# Fitting an antibody Fv to a charged, helical surface of a VOC domain protein

A surface that mixes charged and nonpolar side chains poses a chemical dilemma: a binder gains by shielding the nonpolar groups from water, but pays for any charge it buries without a partner. The site studied here, on a VOC domain-containing protein from the Rhizobium/Agrobacterium group, was of this kind, with arginines and carboxylates scattered among nonpolar residues, mostly in helices and loops. Mutations to an antibody Fv were tried in succession, each variant being built from, and compared with, the best design so far. All structures and binding effects described here were predicted by computation, and none was measured.

Target sequence: MAFESILAGIAVADMQRARVWYSAFFDREPDRVPMATDMEWDFPGGSTVQVFKDEDRAGSSSATLVPDDLDAELARLAELGHQPKERSSGKFEVAIFEDMDGNRLVLAEPA

Starting design: VH: EVQLVQSGAEVKKPGSSVKVSCKASGGTFSTAVINWVRQAPGQGLEWMGGIFVFDDTTNYAQKFQGRVTITADESTSTAYMELSSLRSEDTAVYFCARDEYSGGLRFDIWGQGTMVTVSS VL: QSVLTQPPSASGTPGLRVTISCSGSSSNNLSRLVNWYQHLPGTAPKLLIHSNDKRASGVPDRFSGSKSGTSASLAISGLQSEDEADYYCAAVDLSLYDLVFGGGTKLTVL

Numbering is sequential along each chain. Binder residues are marked VH or VL, and all others belong to the target.

## 1. VH D99N

With VH D99N, in CDR-H3, predicted binding was weaker, and the mutation was discarded. The aspartate had formed a salt bridge with target R19. The neutral asparagine instead hydrogen-bonded to the backbone of E79, with the Fv in a different pose, so the loss could not be assigned to the salt bridge alone.

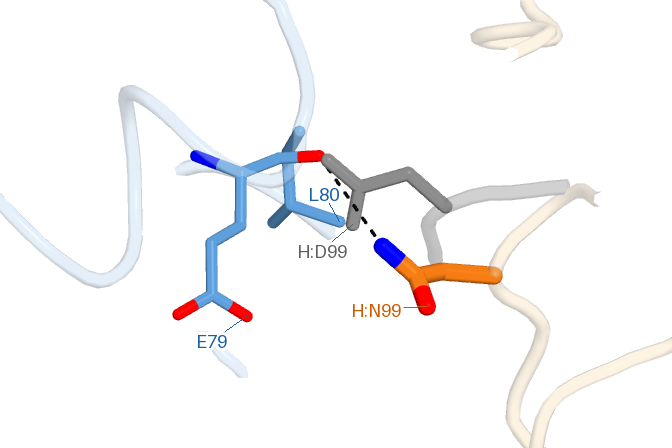
VH D99N near target E79 and L80, with the earlier binder laid onto the new pose (old side chain gray, new one orange, target residues blue). In every panel, a dashed line is a polar contact in that particular model; the text counts only contacts that most of the models share.

## 2. VL L94Y

Computed binding went down sharply with VL L94Y, in CDR-L3. The leucine had rested against target A24 and L80, whereas the variant could not be placed reliably. A longer, rigid ring ending in a hydroxyl may have been a poor match for this nonpolar spot. Leucine was retained.

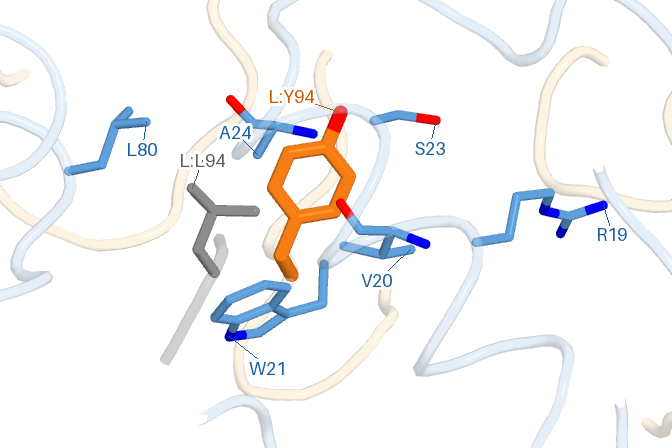
VL L94Y laid onto the earlier design's pose, near target V20, W21, A24 and L80.

## 3. VH F52Y and VL Y97N

Together, VH F52Y and VL Y97N were predicted to be very harmful, and both were dropped. VH F52, in CDR-H2, had contacted target M15, Q16 and A36, while VL Y97, in CDR-L3, had lain against R17 and V20. No dependable pose emerged for the variant. Adding a hydroxyl to one ring, removing the other ring, or both could have been responsible.

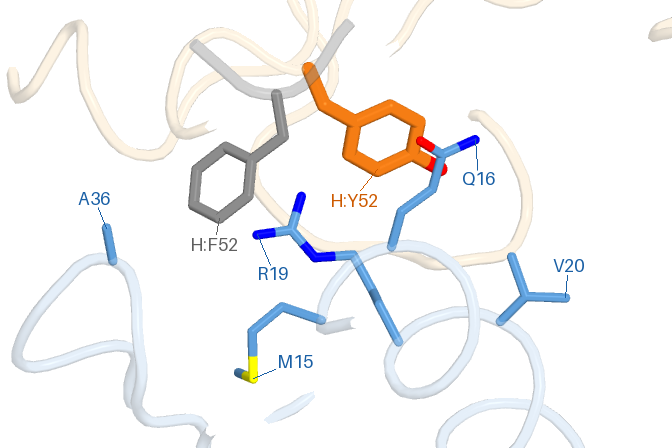
VH F52Y with target M15, Q16, R19, V20 and A36.

## 4. VH D55S and VH G103H

The predicted effect of VH D55S with VH G103H was strongly negative, leaving the starting design in place. Serine removed the CDR-H2 charge that had paired with target K53. Histidine added bulk in CDR-H3, where glycine had only grazed R19, S23, E29 and P30. The variant's pose was uncertain, and the two possible causes could not be separated.

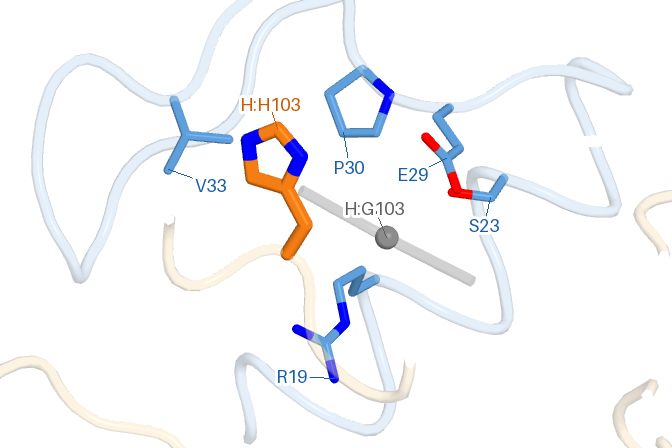
VH G103H laid onto the earlier design's pose, near target R19, S23, E29 and P30.

## 5. VH L105Y

With VH L105Y, in CDR-H3, predicted binding was stronger, and this variant became the best design so far. Both side chains lay against target V20, although the broader ring may have covered that helical valine more fully. The salt bridge between VH D99 and target R19 disappeared, suggesting that it was dispensable in this setting.

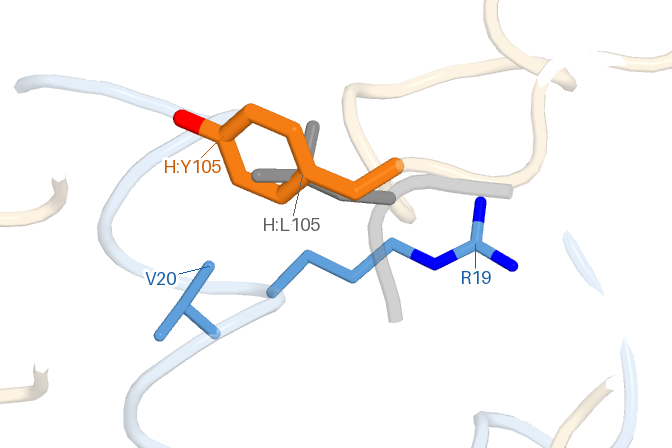
VH L105Y with target R19 and V20.

## 6. VL N29R and VL L33F

Computed binding went up with the CDR-L1 mutations VL N29R and VL L33F, and both were carried forward. The asparagine had only brushed target L80 and G81, whereas arginine settled against G81. Phenylalanine preserved the leucine's contacts with S23 and R28 and also reached E29. Elsewhere, VH T57 met target D14, while VH F52 parted from Q16, VH F54 from A36, and VL R32 from R76. The larger side chains plausibly filled space along the target, but neither was tested alone.

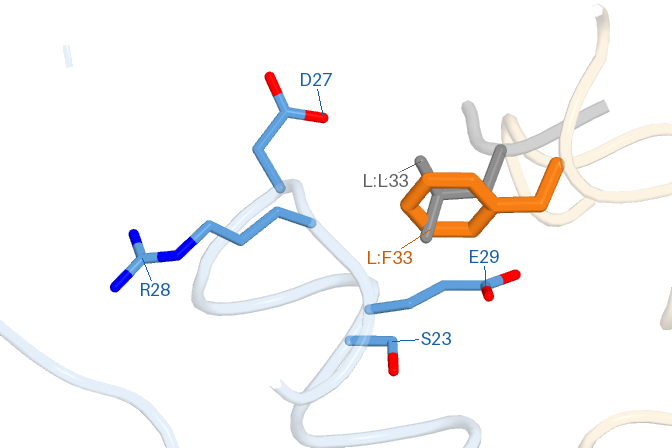
VL L33F with target S23, D27, R28 and E29.

## 7. VH G103Y and VL L96W

Combining VH G103Y with VL L96W was predicted to be harmful, so neither was kept. Where glycine had made only glancing contact, tyrosine lay against target M15, Q16, R19 and A36 and hydrogen-bonded to the A36 backbone. The tryptophan in CDR-L3, like the leucine before it, scarcely reached R17. The added contacts did not explain the decline, although VH F52 lost M15, hinting that the two VH rings competed for space.

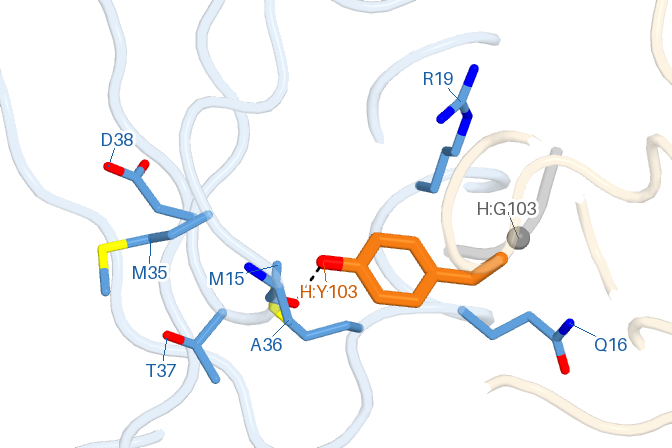
VH G103Y with target M15, Q16, R19 and A36.

## 8. VH F52L

VH F52L weakened predicted binding and was set aside. Phenylalanine had covered target M15, A36 and T37, but leucine merely skimmed M15 and A36. VH F54 regained A36, and VL F33 lost E29. In this background, the smaller side chain apparently left the patch underfilled.

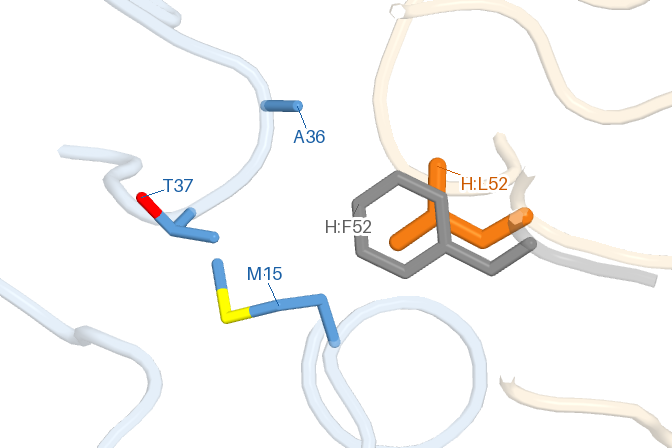
VH F52L with target M15, A36 and T37.

## 9. VL S51R

Predicted binding was far weaker with VL S51R, in CDR-L2, and serine stayed. Its hydroxyl had hydrogen-bonded to target E29. Although arginine could in principle pair with glutamate, it found no lasting partner. The pose shifted, separating VH F52 from M15 and VH T57 from D14. The side chain was probably too long for the available gap.

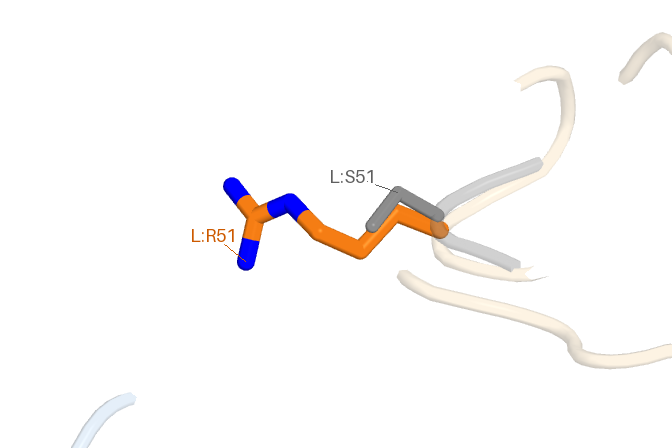
VL S51R, with the earlier binder laid onto the new pose and no target residue drawn.

## 10. VH T31V

VH T31V, in CDR-H1, left computed binding essentially unchanged and was not adopted. Valine contacted target A36 just as threonine had. The two are similar in shape, so the threonine hydroxyl seemed to contribute little.

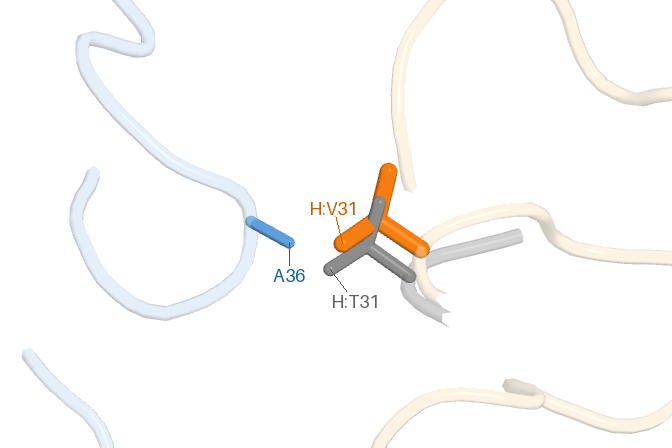
VH T31V with target A36.

## 11. VH T31D and VL Y97D

For VH T31D paired with VL Y97D, the predicted effect was severely negative, and the pair was rejected. Threonine had touched target A36, and tyrosine R17 and V20, but the variant yielded no trustworthy pose. Either carboxylate might have been costly to bury against nonpolar surface, and the nearby charge of R17 evidently offered no rescue.

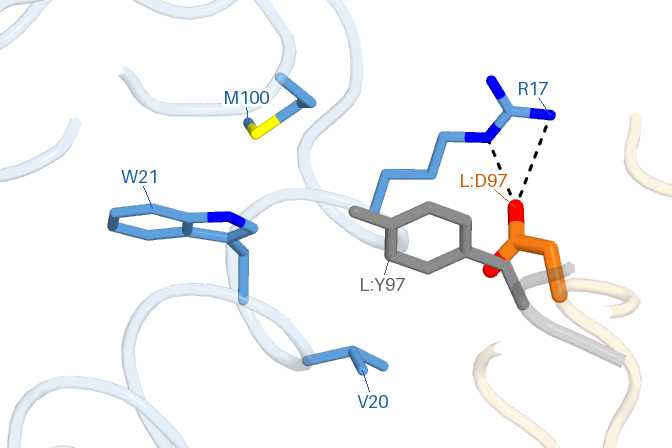
VL Y97D with target R17, V20, W21 and M100.

## 12. VH Y101D and VH S102V

The adjacent CDR-H3 mutations VH Y101D and VH S102V were predicted to be helpful, giving a new best design so far. Tyrosine had by now been only marginally in touch with target R19, whereas aspartate formed a salt bridge with it and contacted target V33. Valine gave up the serine's hydrogen bond to the A36 backbone, kept its own backbone's hydrogen bond to R19, and nestled against M15, Q16 and A36. Charge pairing and nonpolar burial may both have contributed, in unknown shares.

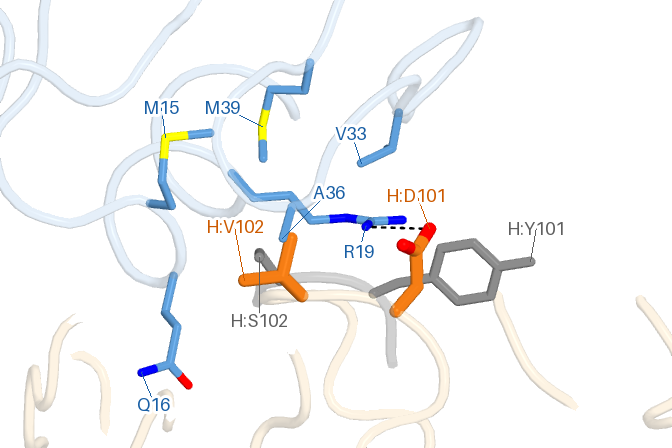
VH Y101D and VH S102V with target M15, Q16, R19, V33 and A36.

## 13. VL V92I

VL V92I, in CDR-L3, was predicted to be harmless but brought no clear gain, so valine remained. Both residues sat against target V20, which suggested room for an extra carbon but no need for it.

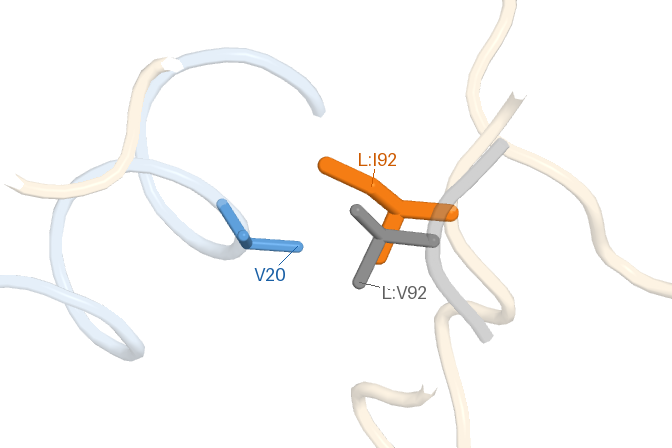
VL V92I with target V20.

## 14. VH T31D and VH F52L

With VH T31D and VH F52L together, computed binding stayed about level, and neither was adopted. Aspartate loosened the threonine's contact with target A36. Phenylalanine had spanned M15, Q16, A36 and T37, whereas leucine only grazed Q16 and A36. Meanwhile, VL N28 came against E79 and hydrogen-bonded to its backbone, and VL R32 switched its salt bridge from E79 to D27.

These adjustments, or the presence of VH V102 on the same patch, may explain why leucine was tolerated here but not in variant 8. The tolerance of VH T31D also made VL Y97D the likelier cause of the decline in variant 11, though the backgrounds differed.

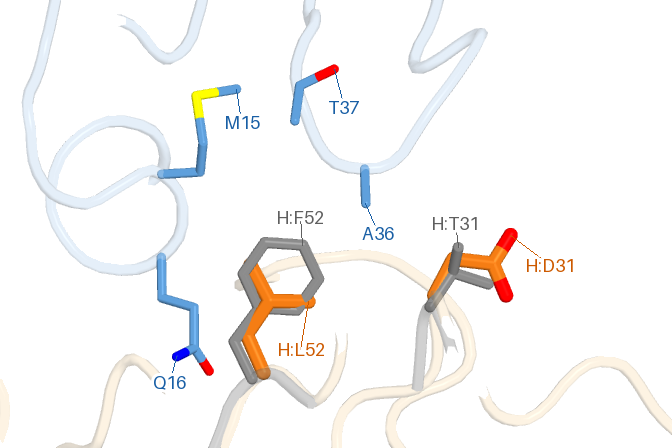
VH T31D and VH F52L with target M15, Q16, A36 and T37.

## The resulting design and the preferences of the site

Variant 12 was the best design overall, with far stronger predicted binding than the starting Fv and a confidently modelled interface. It carried VH Y101D, VH S102V, VH L105Y, VL N29R and VL L33F.

Final design: VH: EVQLVQSGAEVKKPGSSVKVSCKASGGTFSTAVINWVRQAPGQGLEWMGGIFVFDDTTNYAQKFQGRVTITADESTSTAYMELSSLRSEDTAVYFCARDEDVGGYRFDIWGQGTMVTVSS VL: QSVLTQPPSASGTPGLRVTISCSGSSSNRLSRFVNWYQHLPGTAPKLLIHSNDKRASGVPDRFSGSKSGTSASLAISGLQSEDEADYYCAAVDLSLYDLVFGGGTKLTVL

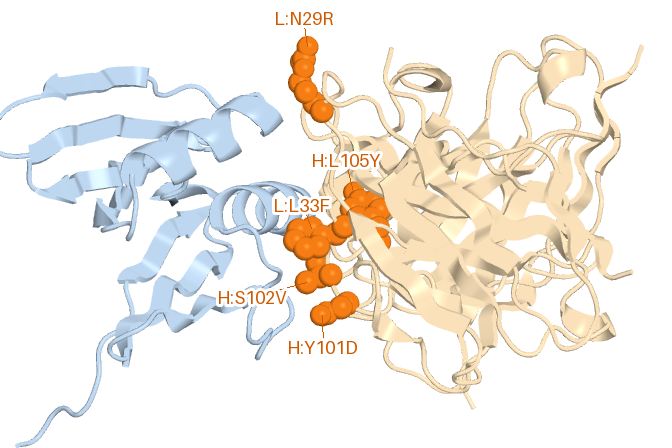
The whole final complex, with the target pale blue, the binder pale orange, and side chains that differ from the start as orange spheres.

The predictions favored nonpolar or aromatic cover along the target's helical face and adjoining loops. VH F52 and VH V102 shared the patch at M15, Q16 and A36, VL L94 fitted A24 and L80, and VL F33 spanned S23, R28 and E29. Around V20, they favored tyrosine over leucine at VH 105, accepted valine or isoleucine at VL 92, and supported keeping VL Y97, although that residue was only changed in pairs. Target charges were met by complementary partners: VH D101 for R19, VH D55 for K53, VL R32 for E79, and VH R106 with the small, polar VL S51 for E29.

The predictions disfavored tyrosine at VL 94, arginine at VL 51 and asparagine at VH 99. Both variants with a ring in place of VH G103 also fared worse, though each carried a second mutation, and shrinking VH F52 was tolerated in only one of two settings. Overall, the modelled site preferred side chains sized to the available space, since neither added contacts nor an opposite charge ensured stronger predicted binding.